# Antibody variants against the EHMT1 SET domain

The target was the SET domain of mouse histone-lysine N-methyltransferase EHMT1.

Target sequence: ARLQLYRTQDMGWGVRSLQDIPLGTFVCEYVGELISDSEADVREEDSYLFDLDNKDGEVYCIDARFYGNVSRFINHHCEPNLVPVRVFMSHQDLRFPRIAFFSTRLIQAGEQLGFDYG

Starting antibody Fv, with heavy and light chains each numbered sequentially: VH: EVQLVESGGGLVQPGGSLRLSCAASGFTFSGYDMNWVRQAPGKGLEWVGEIQIAVTTGTTHYAESVKGRFTISRDDSKNSLYLQMNSLKTEDTAVYYCARTAYDDSDEVDIYTGIDPWGQGTTVTVSS VL: DIVMTQTPLSLSVTPGQPASISCKSSQSLVYGGIIGLLNWVLQKPGQSPQRLIYEVSKRDSGVPDRFSGSGSGTDFTLKISRVEAEDVGVYYCMQILSSITFGQGTKLEIK

This is the structural model for those sequences.
């Protein structure tokens, strides 16, 4: 496995790399339940919400609280080594991009992954 | 196969110091977080602390009962884990085990699952 | 710290009969909605501890299938369907959500 979920005392849980990851590499997708912005606003727990900035209409979110992958445990960093990228598949509704994390520099084995929550 | 062998235990007076060692073999030591757990005579298990892999700055965490008195360190070139115990108290009397952090690797992502395996233990007795 | 409370603290079982050990945590051990952070550890007489169960219900390699773990939230159970002589020892539940803490232990003896 390339990634590892581990216990960090300072931030609770985090994801670290088990191998060197070169600059510009696809690392993982932020996976979760697709919900409307209205539904996201009423949910009690918002720690796993990822906003989809869809300029053309109703804003949607990915909520990884109940249905998701390891990406929901990737912590915030002001100087991140990951960047989320909106990916639009052929024939995909433009309101529902997929979110792919790419490395912004060489990530050394053992290094914690992070992105700027914004 | 994975082996963890503790050493350095003995008799020490209250206020004294002692350094424990744990020699590791059968796995890539530098890739695993490591733990100390102790067991007072006739009592249950008490986690003492952990040290993370050096690539993540070797962060250490301690149980409140030992914070400020105990220091965990590691030397990856010697496959060794250490516990420096200072200002020892009679309640520190215990068998001390080292233990490896465990992960579930059945999927694409390893998930922290606890500690396994454990060493055989080394006995520390603190008495006047 | 998360307090782990085991019951009973001691039990005596006729060989071939079932045994059940309860463990309660002072707060939920389900992280991220899906990860149960509860282990069971056995210490046989004169031996160091060994892990039996992780993630609430998953048996470690080599652990007989007569051992089963269950539970969720704050309530967890270890069951031994048919106790054998080699099962004697002290059983500990252990949480890993916030540092590591253990239950008090349950001593299992053969009648």
């Amino acid at each position: 496995a390339r990634l590892q979920l581990y216990r960090t005392q300072d931030m609770g849980w985090g994801v670290r790399s088990l191998q060197d990851i070169p600059l510009g590499t696809f690392v993982c997708e932020y996976v979760g339940e697709l919900i409307s912005d209205s539904e996201a606003d009423v949910r009690e727990e918002d720690s796993y919400l990822f906003d989809l900035d869809n300029k053309d209409g109703e804003v949607y979110c990915i909520d990884a609280r109940f249905y998701g992958n390891v990406s929901r445990f990737i912590n915030h960093h002001c100087e991140p080594n990951l960047v989320p990228v909106r990916v639009f598949m052929s024939h995909q509704d433009l309101r529902f991009p997929r979110i792919a994390f790419f490395s912004t520099r060489l990530i050394q084995a053992g290094e914690q992954l992070g992105f700027d929550y914004g | 196969e994975v082996q963890l062998v503790e050493s350095g235990g003995g008799l020490v007076q209250p206020g004294g110091s002692l350094r424990l060692s744990c020699a590791a073999s059968g796995f890539t030591f530098s890739g695993y977080d490591m733990n100390w757990v102790r067991q007072a005579p006739g009592k249950g298990l008490e986690w003492v602390g952990e040290i993370q892999i050096a690539v993540t700055t070797g962060t250490t965490h301690y149980a409140e009962s030992v914070k400020g008195r105990f220091t965990i360190s590691r030397d990856d070139s010697k496959n060794s884990l250490y516990l420096q115990m200072n200002s020892l108290k009679t309640e520190d009397t215990a068998v001390y085990y080292c233990a490896r952090t465990a992960y579930d690797d059945s999927d694409e992502v390893d998930i922290y699952t606890g500690i396994d395996p454990w060493g055989q233990g080394t006995t520390v007795t603190v008495s006047s | 710290d998360i307090v782990m409370t085991q019951t009973p603290l001691s039990l005596s079982v006729t060989p071939g009969q079932p045994a059940s050990i309860s463990c309660k945590s002072s707060q939920s051990l389900v992280y991220g909605g899906i990860i149960g952070l509860l282990n069971w550890v056995l210490q046989k007489p004169g031996q160091s501890p060994q892990r039996l169960i992780y993630e609430v219900s998953k048996r470690d390699s080599g652990v007989p299938d007569r051992f089963s773990g269950s539970g969720s939230g704050t309530d967890f159970t270890l069951k031994i369907s048919r106790v054998e002589a080699e099962d004697v020892g002290v059983y500990y539940c252990m949480q890993i959500l916030s540092s590591i803490t253990f239950g008090q232990g349950t001593k299992l003896e053969i009648k």

All structures and changes in binding described here were predicted, and none was measured.

## Light Y31→V + I96→Y

Versus the starting design, light Y31→V + I96→Y was predicted to bind worse. Light Y31 in CDR-L1 had rested against target W13 and F73, while light I96 in CDR-L3 had only grazed target R7 and W13. The variant could not be placed reliably on the target. Losing a ring beside two aromatic side chains was a plausible cause, although the added bulk at light 96 may also have mattered. The start remained the running best.

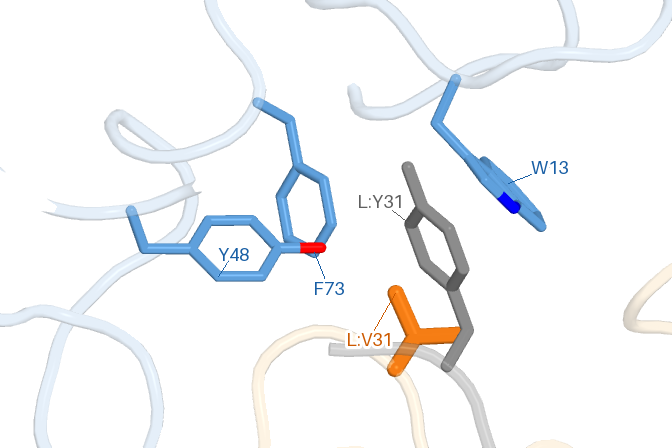
Light Y31→V, with the old side chain in gray, the new one in orange, and target W13, Y48 and F73 in blue. Only one of the repeated predictions is pictured each time, with dashes for its possible hydrogen bonds; some don't hold up in repeat predictions, and the text doesn't count them.

## Heavy V55→F + D110→Y

The antibody carrying heavy V55→F + D110→Y underperformed the running best in predicted binding. Heavy V55 in CDR-H2 had touched target G110. Heavy D110 in CDR-H3 had lain against target Q4 and made backbone hydrogen bonds with the backbone of target L3 and L5, as neighboring strands do in a sheet. No dependable pose emerged. A bulky tyrosine might have disturbed that pairing, but the two changes were not separated, and both were dropped.

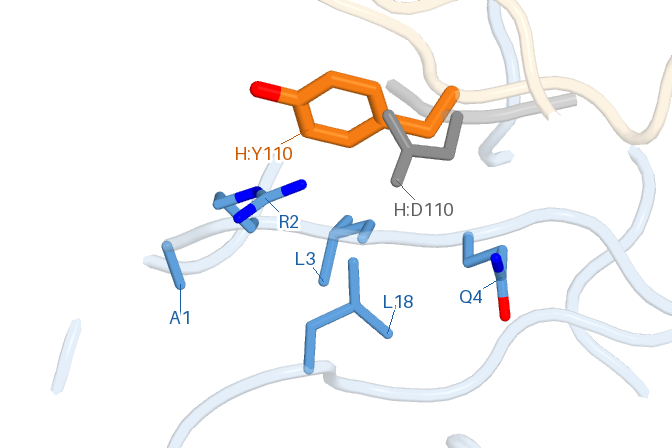
Heavy D110→Y beside target A1, R2, L3, Q4 and L18.

## Heavy E108→W

Heavy E108→W yielded a binder predicted to be about equivalent to the running best. This CDR-H3 glutamate had only skimmed target A1, R2 and L3. Tryptophan packed against target L3, C28, N69 and V70, and its backbone paired with that of L3. Light S98 also gained a backbone hydrogen bond to target R7. The extra contacts brought no clear benefit, and the change was not kept.

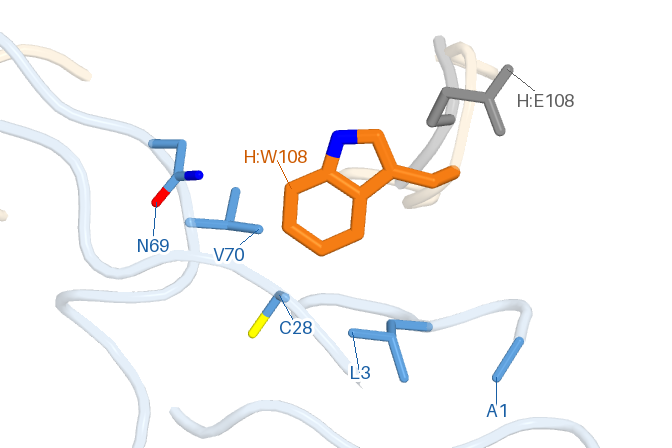
Heavy E108→W among target A1, L3, C28, N69 and V70.

## Heavy Y103→H + D107→L

For heavy Y103→H + D107→L, the prediction was essentially no change in affinity. Heavy Y103 in CDR-H3 had packed against target Q4 and hydrogen-bonded to both Q4 and R16. Histidine lost the bond to target R16 but preserved both interactions with Q4, suggesting that a smaller polar ring could do much of the job. Heavy D107 had no stable contact, and leucine merely brushed target R2. The running best stood.

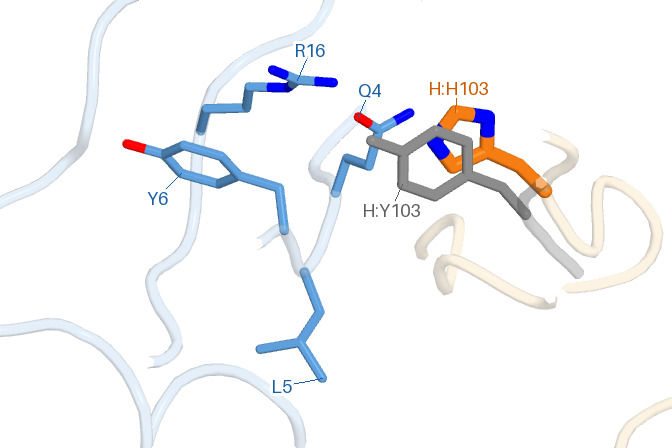
Heavy Y103→H with target Q4, L5, Y6 and R16.

## Heavy I53→L

With heavy I53→L, the modelled complex seemed about as tightly bound. Both of these similarly sized hydrocarbons leaned on target R16 from CDR-H2, so the local chemistry hardly changed. Nearby heavy V55 lost its contact with target G110 at no evident net cost. Isoleucine was retained.

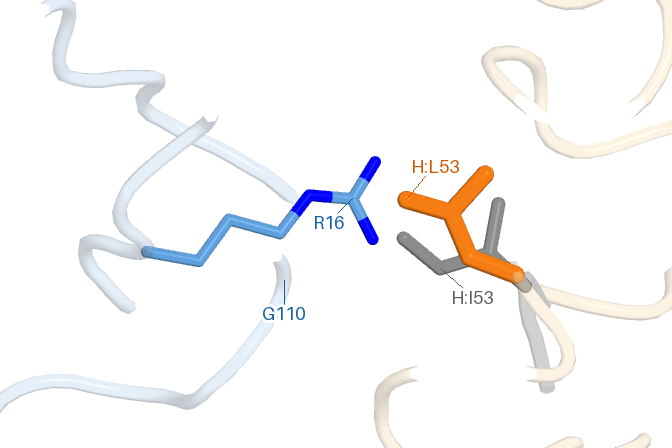
Heavy I53→L near target R16 and G110.

## Light G32→K

Versus the running best, light G32→K was predicted to bind better. The CDR-L1 glycine had offered only a backbone hydrogen bond to target R72. Lysine kept that bond and added packing against target Y48 and F73. Its long hydrocarbon stem and charged tip both suit aromatic faces, which may explain the gain.

Neighboring contacts shifted too: light I34 moved from target R72 to W13 and F73, while light I35 left target F73. This variant became the running best.

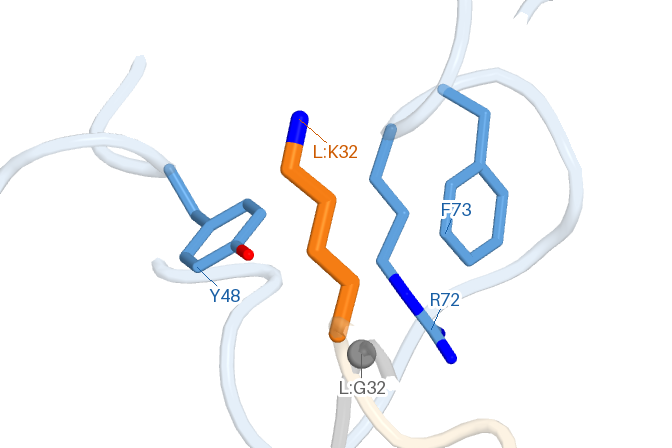
Light G32→K with target Y48, R72 and F73.

## Heavy D110→L

The antibody carrying heavy D110→L fell far short of the running best in predicted binding. Aspartate had paired its backbone with target L3 and L5 while touching Q4, whereas leucine gave no trustworthy pose. Leucine has the same backbone groups, so its larger, nonpolar side chain probably fitted poorly beside the target strand. The change was discarded.

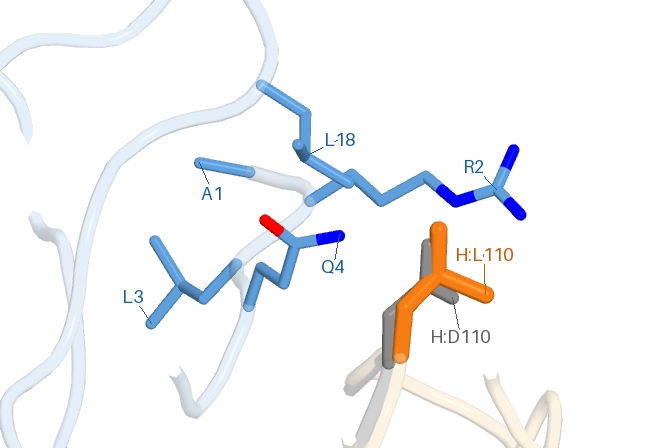
Heavy D110→L beside target A1, R2, L3, Q4 and L18.

## Heavy I111→W

Heavy I111→W, applied to the running best, yielded a predicted looser binder. This CDR-H3 isoleucine had scarcely reached target L5. Tryptophan packed against target L5, V70 and F73, and heavy E108 gained a backbone pairing with target L3. These contacts did not explain the loss, although fitting so large a ring may have strained the loop. Isoleucine stayed.

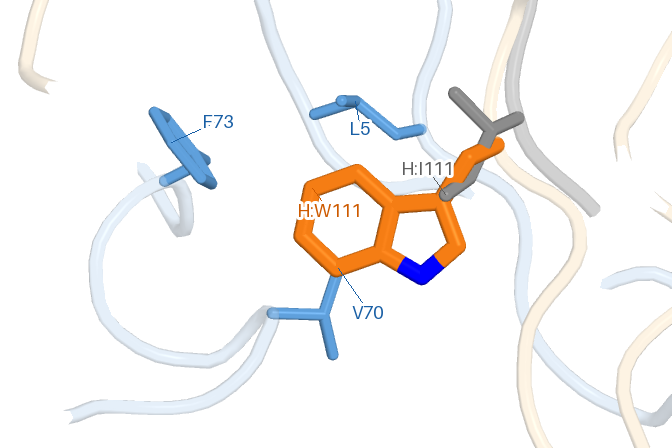
Heavy I111→W among target L5, V70 and F73.

## Heavy Y103→S + light G33→A

For heavy Y103→S + light G33→A, the predicted outcome was a large loss of affinity. Serine gave up the tyrosine's hydrogen bond to target R16 and hardly reached Q4. In CDR-L1, glycine had grazed target R72, and alanine added only faint contacts with target Y48 and R65.

New backbone hydrogen bonds from heavy E108, light L97 and light S98, to target L3, W13 and R7 respectively, did not compensate. The missing ring was a likely cause, but replacing a flexible glycine could also have hurt. Neither change was kept.

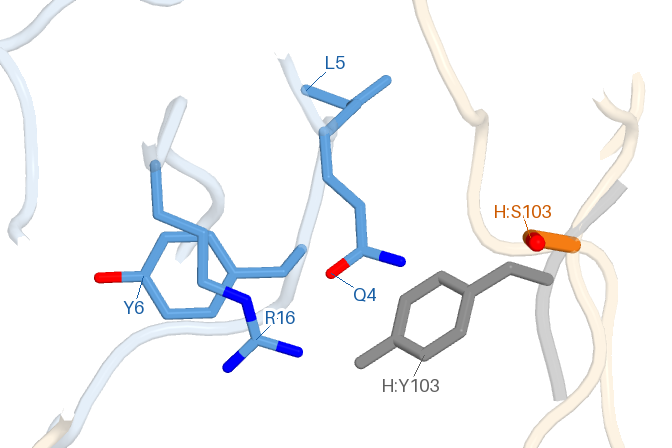
Heavy Y103→S with target Q4, L5, Y6 and R16.

## Light S99→E

With light S99→E, the predicted complex seemed just about as tightly bound. Both serine and glutamate made only glancing contact with target R7 and M11 from CDR-L3. The new negative charge formed no salt bridge despite the nearby arginine, and a backbone hydrogen bond gained between heavy D107 and target R2 brought no evident advantage. The running best was unchanged.

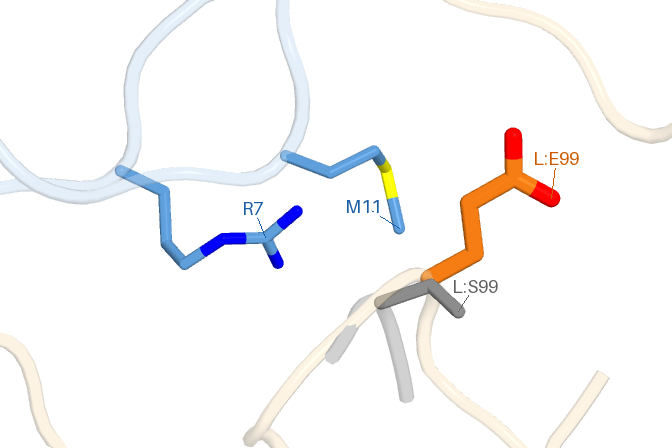
Light S99→E near target R7 and M11.

## Heavy E108→V

Versus the running best, heavy E108→V was computed to bind worse. Glutamate had brushed target R2 and L3, and valine paired its backbone with both. Elsewhere, however, light K32 lost its backbone hydrogen bond to target R72. Because tryptophan had been tolerated here, loss of charge alone seemed an unlikely cause. Valine, which branches close to the backbone, may instead have altered how the antibody sat. It was not carried forward.

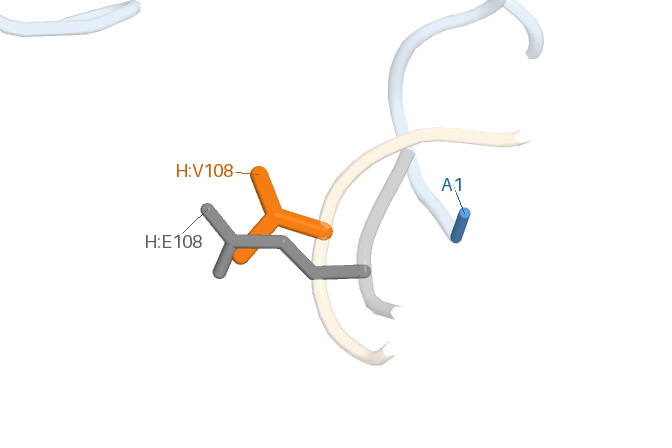
Heavy E108→V beside target A1.

## Heavy D110→S

The antibody carrying heavy D110→S outperformed the running best in predicted binding. Serine preserved the backbone pairing with target L3 and L5 and the packing against Q4, and it added a hydrogen bond to Q4. Heavy V109 lost its contact with target L3. Together with the leucine and tyrosine variants, this suggested a tight space best served by a small polar side chain. The change joined light G32→K in the running best.

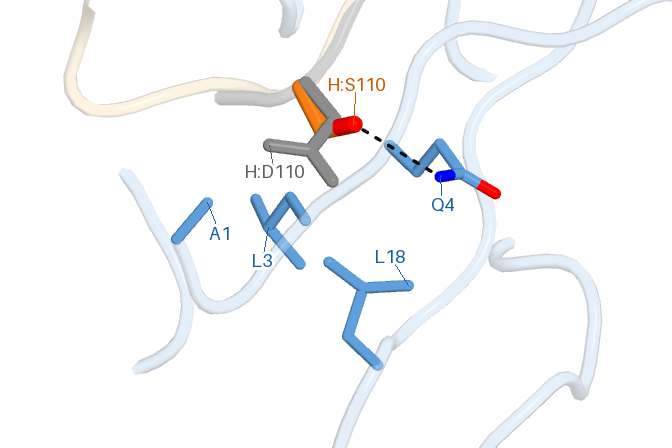
Heavy D110→S with target A1, L3, Q4 and L18.

## Heavy Y103→Q + light S98→Q

Heavy Y103→Q + light S98→Q yielded a binder expected to hold the target more loosely. Heavy Q103 hydrogen-bonded to target Q4 but lacked the tyrosine's packing there and its bond to target R16. In CDR-L3, light Q98 turned a faint contact with target R7 into a backbone hydrogen bond. Heavy Q52 also gained packing against target Y6, and light L97 a backbone bond to target W13. The loss again pointed toward a ring at heavy 103, though that position had not been changed alone. Both changes were dropped.

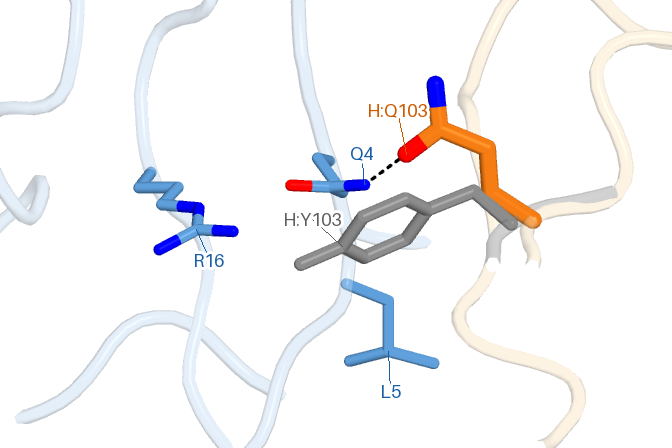
Heavy Y103→Q with target Q4, L5 and R16.

## Heavy V55→Y + T56→S

For heavy V55→Y + T56→S, predicted affinity was about unchanged. In CDR-H2, tyrosine kept the valine's contacts with target Q108, A109 and G110, adding packing and a hydrogen bond to target E111. Serine exchanged the threonine's contact with target E111 for a hydrogen bond to the G110 backbone, and heavy Q52 gained packing against target Y6. The new bonds may simply have replaced bonds to water. The running best stood.

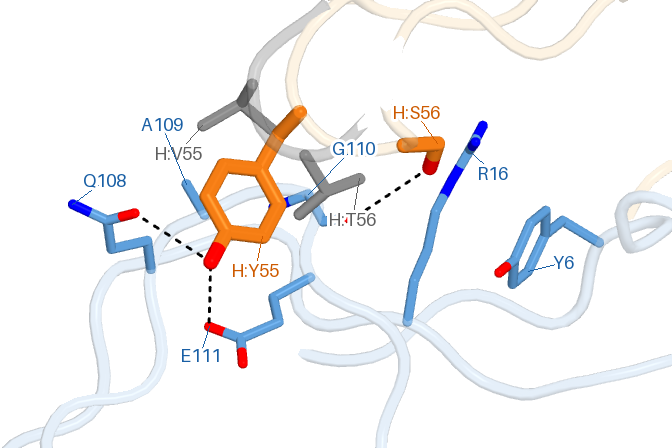
Heavy V55→Y + T56→S with target Y6, R16, Q108, A109, G110 and E111.

## Heavy I53→D + light I34→L

With heavy I53→D + light I34→L, the modelled complex seemed more tightly bound. Heavy I53 had packed against target R16 and G110, whereas aspartate formed a salt bridge with R16, displacing the one from heavy D33. Heavy Q52 moved its hydrogen bond from the backbone of target R7 to that of T8, and heavy T59 bonded to target Q9 as heavy H61 lost its packing there.

Light L34 touched target W13 and F73 just as isoleucine had. The visible differences therefore centered on CDR-H2, but neither change could be credited alone. Both were kept.

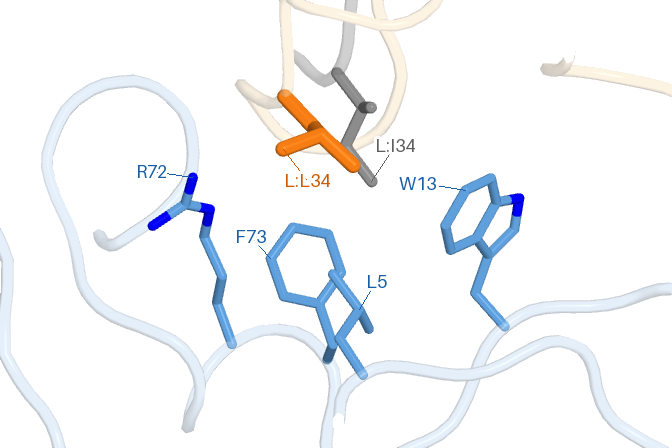
Light I34→L among target L5, W13, R72 and F73.

## Heavy I53→D + D110→S with light G32→K + I34→L

The best design overall combined these four changes. It was predicted to bind far better than the start, with moderate confidence in the modelled interface.

Final sequence: VH: EVQLVESGGGLVQPGGSLRLSCAASGFTFSGYDMNWVRQAPGKGLEWVGEIQDAVTTGTTHYAESVKGRFTISRDDSKNSLYLQMNSLKTEDTAVYYCARTAYDDSDEVSIYTGIDPWGQGTTVTVSS VL: DIVMTQTPLSLSVTPGQPASISCKSSQSLVYKGLIGLLNWVLQKPGQSPQRLIYEVSKRDSGVPDRFSGSGSGTDFTLKISRVEAEDVGVYYCMQILSSITFGQGTKLEIK

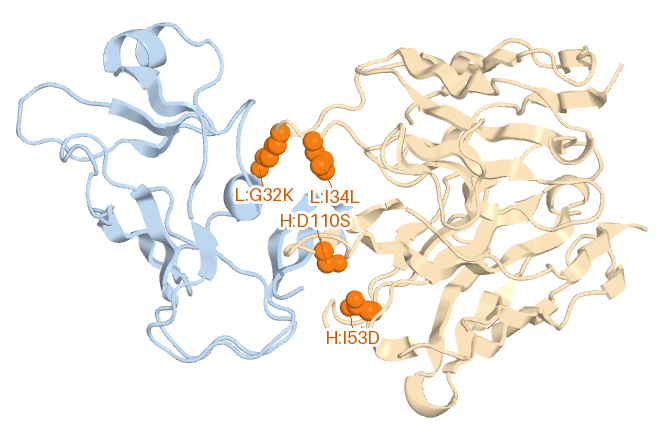
The whole final complex, with the target in pale blue, the antibody in pale orange, and side chains that differ from the start as orange spheres.

## What this target wants from a binder

The predictions favored a CDR-H3 paired with the target strand at L3 and L5 through the backbones of heavy 110 and Y112. Small, polar serine suited heavy 110 best. At heavy 103, variants with a ring against target Q4, tyrosine or histidine, fared better than those without one.

Around target W13, Y48 and F73, the favored CDR-L1 offered broad packing surfaces: tyrosine at light 31, lysine at light 32 and an aliphatic side chain at light 34. In CDR-H2, the best design placed an acid at heavy 53 opposite target R16, although its benefit was not isolated.

The predictions argued against bulky hydrophobic side chains at heavy 110, tryptophan at heavy 111, valine at heavy 108 and, less certainly, removing the rings at heavy 103 or light 31. Extra contacts alone, as at heavy 55, 108 and 111, were not enough to improve predicted binding.